Engineer: The target is the putative phosphinothricin acetyltransferase YwnH from Neisseriaceae.

Target sequence: MILSLATREELPEIVSIYNSTVASRQVTADLQPVTVAQREAWFQAHQRKNRPLYVLKDVSGCVIAWSSFSDYYPRAAYDRTAEISIYVHEQQRGKGLGRLVLTQMLERAPQLGIHKITAVIFAHNQPSLSLFEQFGFEQWGFLPQVCEWDNVLADIIILGKTV

Starting nanobody: EVQLVESGGGLVQAGGSLRLSCAASGFTISDFYGYWYRQAPGKEREWVAAITNRGSTNYADSVKGRFTISRDNSKNTVYLQMNSLKPEDTAVYYCNVNYIRGPEILQDYWGQGTQVTVSS

The predicted pose of the binder on its target:
């Protein structure tokens, strides 16, 4: 299975996967599901050659994971630094797809002009932290209690890797 | 107060040109991506053009070669130059700016729209 560039027709599946992570409070700071319409601007922002949105599809052509490189910070001085996101369909977790996607993203990063990769992960998201650390990501930052929902305060870890 | 205000719409004959402006107040757009959308009567809002904070552009197929999105950060403004207008371009045009962080859209601001009417 090989990552391919997302098409606009695949956006509903990408949104569905993203929304499957909202209720767990483990992955995203969004507290409510998003709509496909709300993600049009986000999709168009990833039509840049050096900030792609990829999908992973099964043999039936269904999207089972997606991943993106986004700006770390939207200033030209940061152009060599990108933030990675990886999302796996809830029914496909525990099958090594996160590792497969991260392997391919790291292989592609230099050709996209990316020299530093950051990952922004809740401190309580141990599976994600473990995955990235196995690929040589290190803690570059810790942001205590910067995220809040329902009177719960969550810490953010920023992992980073040079490629 | 944070606002986006579109201007430059109006009535124009087919084949004509208009330039839309989208002026931001209450915040600085230099780090934001800019977008134009349009909504024709009875249709869903559709994306028209995008410009990154660094000036890279992308367009819907229906407007490629005819429309040009641009920005002037010193004037805190995004523009849409519309040439070779067709009756099918008749719509309310909306400006949108946002800041994207990973999988999330932050600071998502919209204007109230400006009418463009292209007569045959």
């Amino acid at each position: 299975m090989i990552l391919s560039l997302a098409t606009r027709e695949e956006l509903p599946e990408i949104v569905s996967i993203y929304n499957s992570t909202v209720a767990s409070r483990q992955v995203t700071a969004d507290l409510q599901p998003v709509t496909v319409a709300q993600r049009e601007a986000w999709f168009q922002a990833h039509q840049r050659k050096n900030r792609p949105l990829y999908v992973l599809k099964d043999v039936s052509g269904c999207v089972i994971a997606w991943s993106s490189f986004s700006d770390y910070y939207p200033r030209a001085a940061y152009d060599r630094t990108a933030e990675i996101s990886i999302y796996v369909h809830e029914q496909q977790r525990g099958k090594g797809l996160g590792r497969l996607v991260l392997t391919q993203m790291l292989e592609r990063a230099p050709q996209l002009g990316i020299h530093k990769i950051t990952a922004v992960i809740f401190a309580h998201n141990q599976p994600s932290l473990s995955l990235f650390e196995q690929f040589g990501f290190e803690q570059w930052g810790f942001l205590p209690q910067v995220c809040e929902w329902d009177n719960v305060l969550a810490d953010i870890i920023i992992l980073g890797k040079t490629v | 107060e944070v606002q986006l205000v579109e201007s430059g719409g109006g009535l124009v004959q087919a084949g004509g040109s208009l330039r839309l402006s989208c002026a931001a107040s209450g915040f600085t757009i230099s780090d934001f991506y800019g977008y134009w959308y349009r909504q024709a009567p009875g249709k869903e809002r559709e994306w028209v053009a995008a410009i990154t904070n660094r000036g890279s552009t992308n367009y819907a197929d229906s407007v490629k070669g005819r429309f040009t999105i641009s920005r002037d950060n010193s004037k805190n403004t995004v523009y849409l130059q519309m040439n070779s207008l067709k009756p099918e371009d008749t719509a309310v045009y909306y400006c949108n700016v946002n800041y994207i962080r990973g999988p999330e859209i932050l600071q998502d601001y919209w204007g109230q729209g400006t009418q463009v009417t292209v007569s045959s």

All structures and outcomes here are computed predictions, not laboratory measurements.

The first round makes Y33F and L106G in the binder. What happens?

Analyst: The pair is predicted to bind better and becomes the working design. In CDR1, Y33 rests against the target's A45 and R48 and hydrogen-bonds to R48 and D71. Phenylalanine keeps the packing without those bonds, so the hydroxyl looks dispensable. Position 106 in CDR3 has no lasting contact before or after, though nearby binder E104 gains a hydrogen bond to target T28. Either mutation could be responsible.

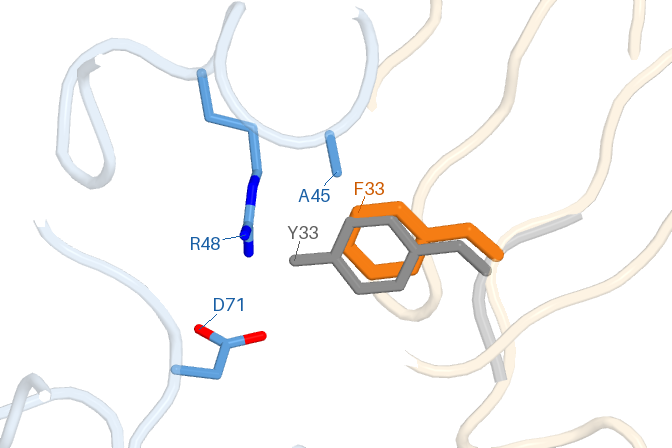
Y33F beside target A45, R48 and D71, with the old side chain gray, the new one orange and target residues blue. These views use one predicted model apiece and draw its polar contacts as dashes; a bond that most other predictions lack is treated as absent in the text.

Engineer: What about Y35W with E104S?

Analyst: Predicted binding is far worse, so both are dropped. Y35 in CDR1 sits against target A41 and bonds to its backbone, while E104 in CDR3 hydrogen-bonds to target T28 and the A29 backbone. Tryptophan may be too bulky, or serine too short, but the variant has no reliable placement on the target to check either idea.

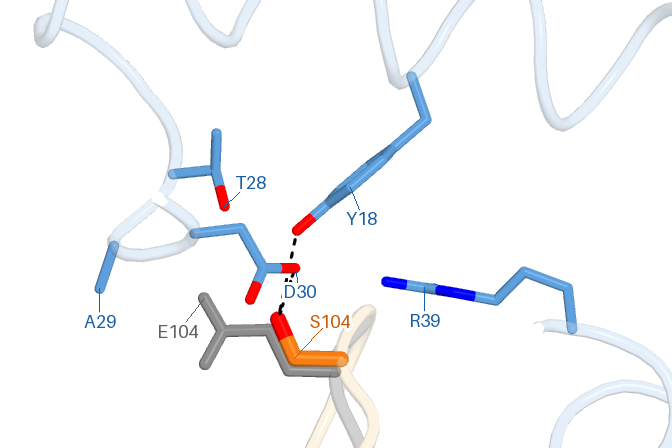
E104S with target Y18, T28, A29, D30 and R39.

Engineer: And F33Y together with N58T?

Analyst: That is predicted to bind about as well, and the working design stays. The restored tyrosine hydrogen-bonds to target R48. In CDR2, T58 keeps asparagine's bond to target Q44 and adds packing on Q47. However, binder R54 now lies near the likewise positive target R48, and binder E104 loses its bond to target A29. Gains and losses may cancel.

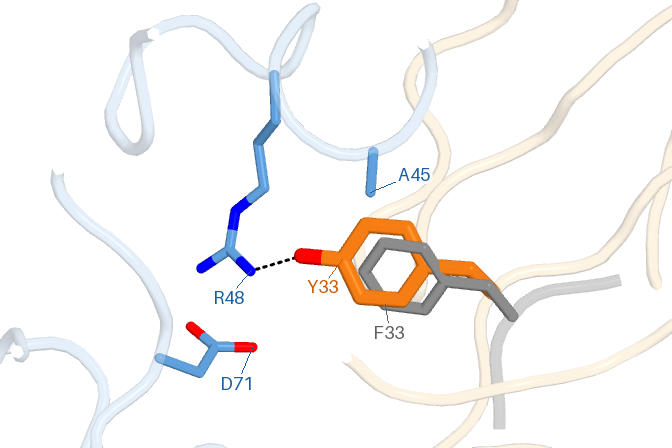
F33Y near target A45, R48 and D71.

Engineer: How does P103I do alone?

Analyst: Predicted binding is essentially unchanged, so proline remains. This CDR3 residue nestles against target Y18, S85 and Y87, with its backbone bonded to R39. Isoleucine retains the Y18 and R39 contacts. Binder R101 gains a bond to the target's Y72 backbone, while binder E104 loses those to T28 and A29. The proline ring appears not to be essential.

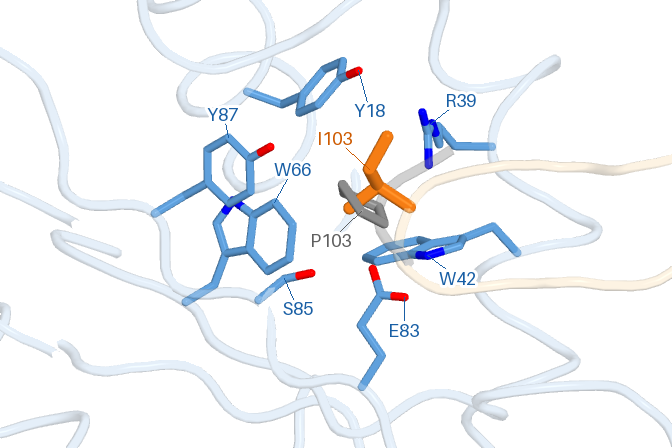
P103I among target residues including Y18, R39, S85 and Y87.

Engineer: The next round combines F33V, T52L and E104V.

Analyst: Together they are predicted to bind far worse, and none is kept. F33 and CDR2's T52 both lean on target R48, and valine cannot reproduce E104's side-chain hydrogen bonds. Disturbed packing or lost polar contacts could explain it, but no trustworthy bound structure emerges.

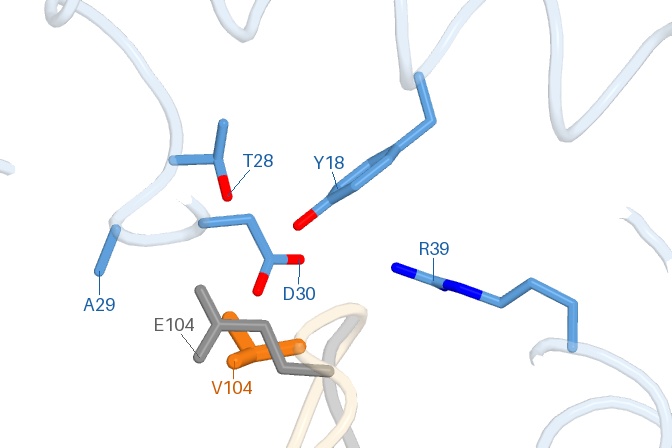
E104V alongside target T28, A29 and D30.

Engineer: What if F33Y comes with P103A?

Analyst: This version is predicted to bind worse and is set aside. Y33 recovers hydrogen bonds to target R48 and D71 but gives up packing on R48. The smaller A103 still reaches target Y18 and Y87 and bonds to R39, yet loses S85. Reduced packing may outweigh the added bonds, though neither mutation can be blamed alone.

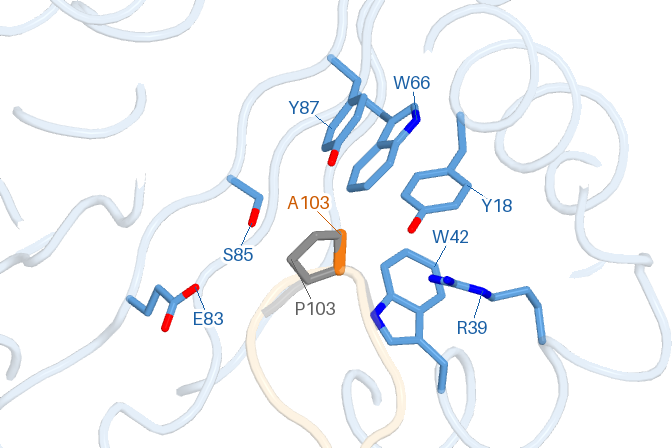
P103A with target Y18, R39, S85 and Y87.

Engineer: How about D31W, Y35F and Y99L?

Analyst: They are predicted to bind better, and all three enter the working design. In CDR1, W31 trades a salt bridge with target R75 for broader packing across Y73, P74 and R75. F35 loses its hydrogen bond but stays against target A41, where binder N98 and I100 now also pack. A snugger, less polar setting plausibly suits that alanine's methyl group. Position 99 in CDR3 has no persistent contact either way. The credit belongs to the combination.

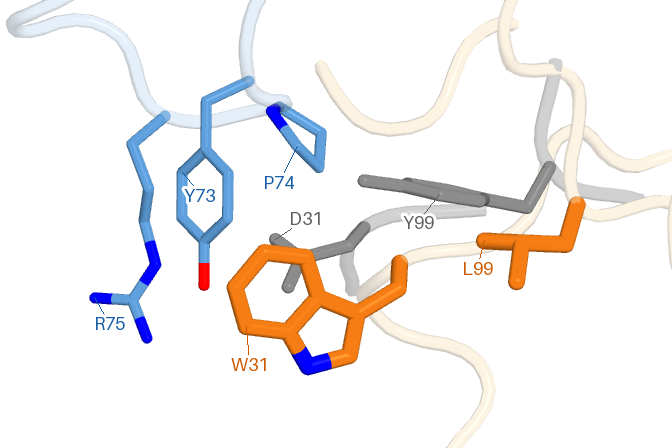
D31W and Y99L, shown with target Y73, P74 and R75.

Engineer: What does N58L do by itself?

Analyst: Leucine is predicted to bind better and is carried forward. Asparagine's hydrogen bond to target Q44 gives way to packing on Q47 in the same helix. Glutamine has a polar tip, but its methylene groups offer a surface for a nonpolar partner. Binder Y37 also gains a bond to the target's A41 backbone, and binder I105 meets target Q38. The gain belongs to this mutation, perhaps through better seating along the helix.

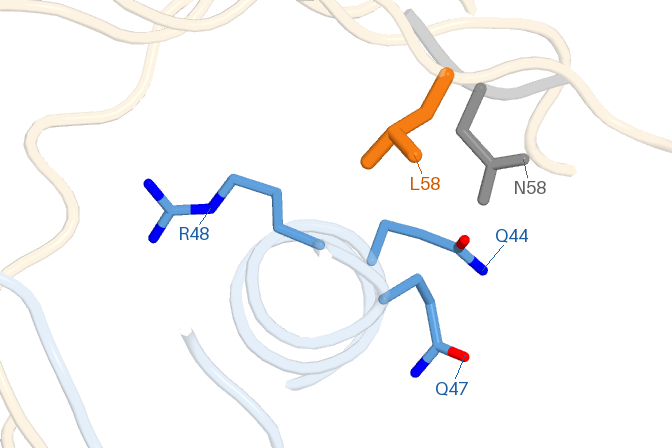
N58L beside target Q44, Q47 and R48.

Engineer: And L58H with N96T?

Analyst: The prediction is for far worse binding, so L58 and N96 stay. Histidine puts a polar ring where leucine lies against target Q47, while N96 in CDR3 only grazes target A41. With no dependable docking arrangement for the variant, the cause remains open.

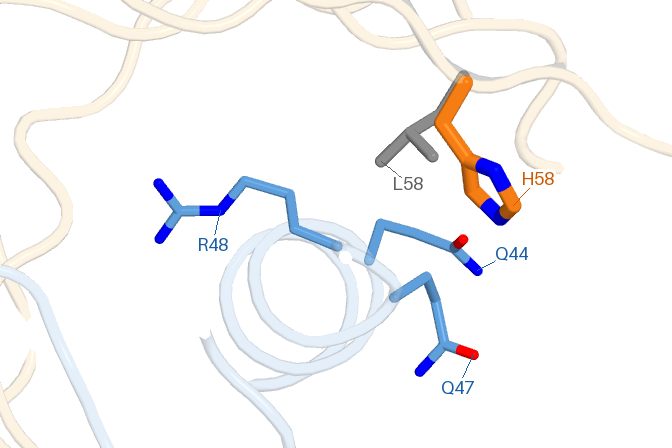
L58H near target Q44, Q47 and R48.

Engineer: What comes of F33P and F35W?

Analyst: These are predicted to bind far worse and are discarded. No convincing complex forms in the prediction. Proline removes the aromatic ring covering target A45 and R48 and constrains the backbone, while tryptophan may crowd target A41. Both variants carrying W35 fare badly, although each includes another mutation.

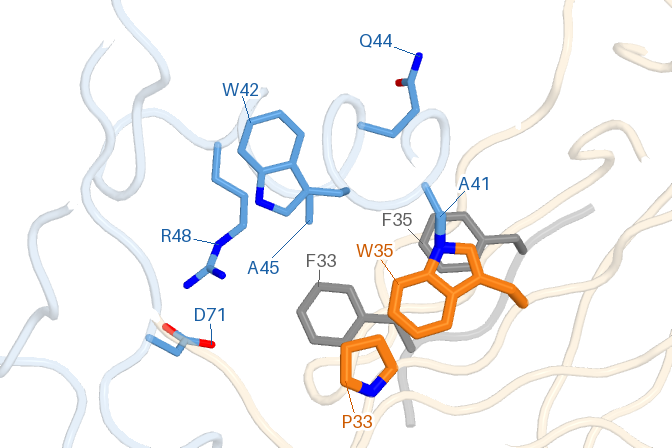
F33P and F35W with target residues including A41, A45 and R48.

Engineer: How does P103F fare?

Analyst: It is predicted to bind far worse, leaving the working design as it is. Phenylalanine reaches target V15, V34, R39, W42 and W66 while still touching Y18, but loses S85, Y87 and the backbone bond to Y18. Elsewhere, binder W47, E104 and I105 lose packing on target E40, A29 and D30, respectively. Since isoleucine is tolerated, the likely trouble is a large ring that fits only by shifting the surrounding interface.

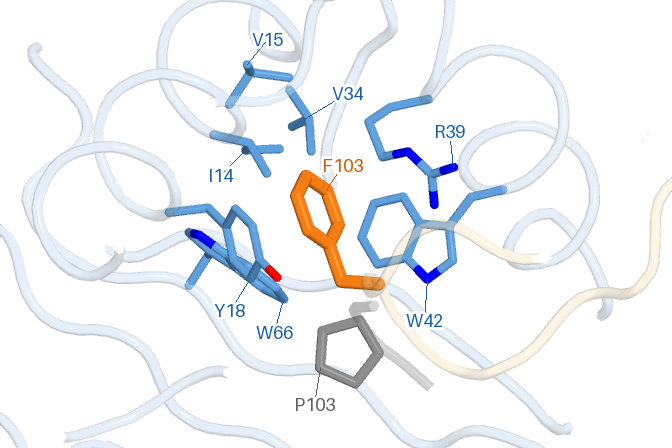
P103F amid target V15, Y18, V34, R39, W42 and W66.

Engineer: What about I100T plus I105K?

Analyst: Far worse binding is predicted, and both CDR3 isoleucines stay. I100 covers target A41, W42 and A45, whereas threonine touches only W42. K105 keeps the backbone bond to target D30 and contact with V34, but no longer packs on D30 or Q38. Binder Y37 also loses its bond to target A41. Nonpolar bulk seems useful at one or both positions, and lysine forms no compensating salt bridge with D30.

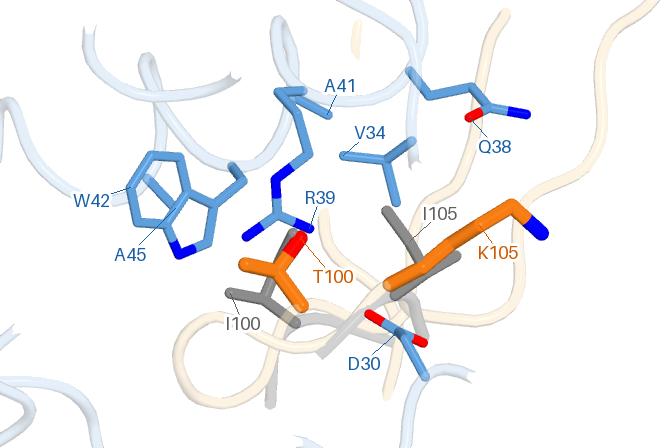
I100T and I105K with target D30, V34, Q38, A41, W42 and A45.

Engineer: This round brings L58T, N98E and I100V.

Analyst: That set is predicted to bind far worse and is not adopted. T58 exchanges packing on target Q47 for a bond to Q44, reversing the earlier favorable trade. V100 no longer reaches target A41, and binder Y37 loses its bond there. E98 in CDR3 still touches A41 but places a charge beside a nonpolar side chain. Any of these could contribute.

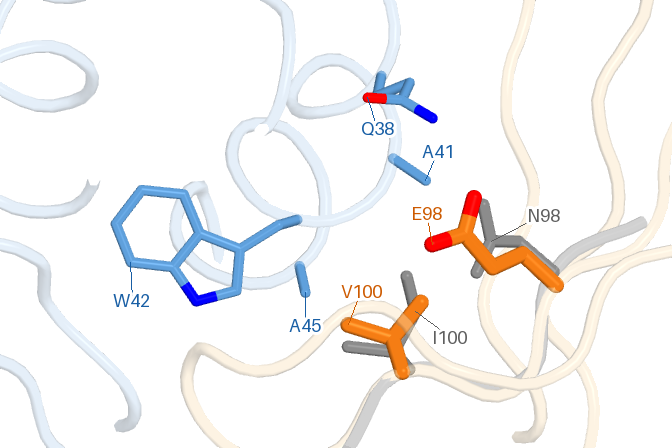
N98E and I100V near target Q38, A41, W42 and A45.

Engineer: What happens with W31D and P103A?

Analyst: The result is predicted to bind better and becomes the working design. D31 gives up packing on target Y73 and R75, keeps P74 and restores the R75 salt bridge. A103 retains target Y87 and the backbone bond to R39 but loses Y18 and S85, while binder I105 gains packing on R39. Alanine's earlier setback comes with a different partner mutation and background. Here the salt bridge may drive the gain, or alanine may suit the altered interface; the pair cannot tell us which.

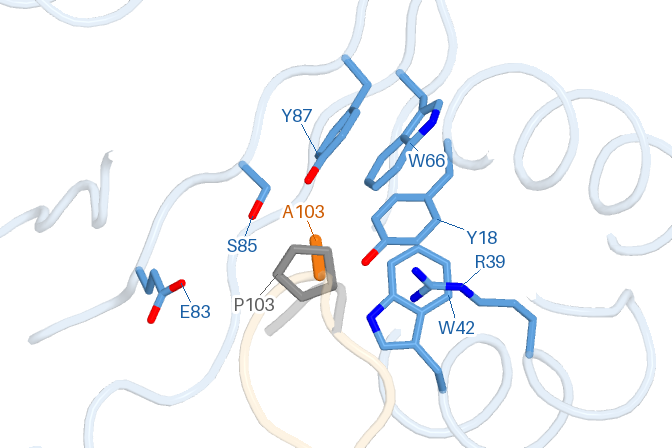
P103A shown with target Y18, R39, S85 and Y87.

Engineer: And D31L with F35N?

Analyst: They are predicted to bind far worse, so neither stays. L31 lies against target P74 and R75 but cannot form the salt bridge. N35 scarcely reaches target A41, binder N98 and I100 lose that residue, and I100 also leaves target A45. This suggests that the ring at 35 supports its neighbors' packing, although the lost charge pairing may matter too.

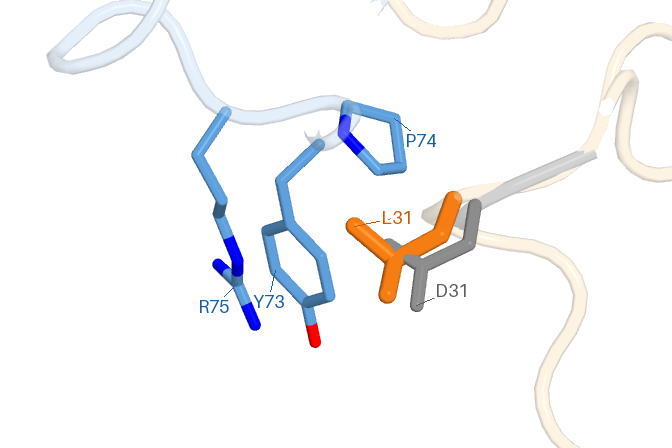
D31L beside target Y73, P74 and R75.

Engineer: How do D31T, L58I and N96D turn out?

Analyst: Binding is predicted to be far worse, and the working design holds. Threonine removes the charge facing target R75, isoleucine changes the shape facing Q47, and aspartate adds a charge near A41. These are only possible causes, because the variant's position on the target is too uncertain to interpret.

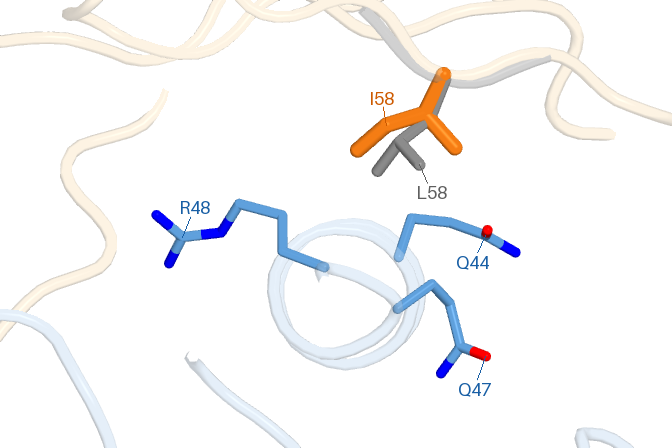
L58I with target Q44, Q47 and R48, the variant superimposed on the working design's pose.

Engineer: Which design is best overall?

Analyst: The one from the W31D and P103A round. Relative to the start it carries Y33F, Y35F, N58L, Y99L, P103A and L106G. It is predicted to bind far better than the starting nanobody, with a confidently modelled interface.

Final sequence: EVQLVESGGGLVQAGGSLRLSCAASGFTISDFFGFWYRQAPGKEREWVAAITNRGSTLYADSVKGRFTISRDNSKNTVYLQMNSLKPEDTAVYYCNVNLIRGAEIGQDYWGQGTQVTVSS

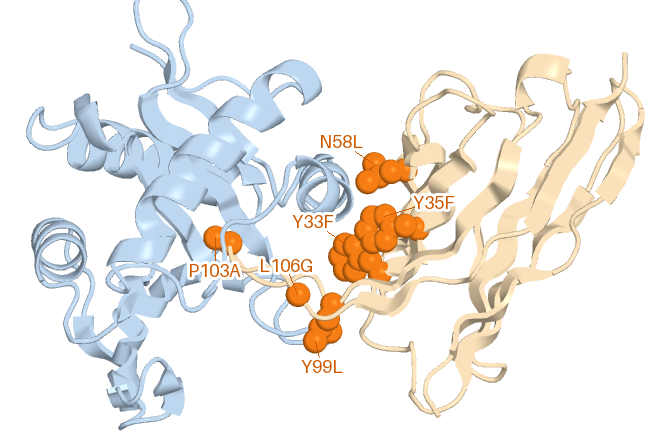
The whole final complex, with the target pale blue, the binder pale orange and side chains that differ from the start as orange spheres.

Engineer: So what does this target want from a binder?

Analyst: The predictions favor fitted, largely nonpolar packing along the target helix from E40 to Q47. That means phenylalanines at binder positions 33 and 35, isoleucine at 100 and leucine at 58, the only gain traced to a single mutation. Framework Y37 and W47 also line this helix, though neither is varied.

At the target's loop, the favored design pairs binder D31 with R75 and binder R54 with D79. In CDR3, the backbones of G102, A103 and I105 bond to target W42, R39 and D30, while binder E104 bonds to the target's A29 backbone and I105 adds nonpolar packing. Position 103 accepts alanine, proline or isoleucine, depending on context.

The clearest thing to avoid is phenylalanine at 103, despite its wider contacts. More tentatively, since these changes come in combinations, the predictions disfavor losing the aromatic ring at 33, tryptophan or asparagine at 35, polar replacements at 100 and 105, new charges near target A41, and replacing binder N96 or E104.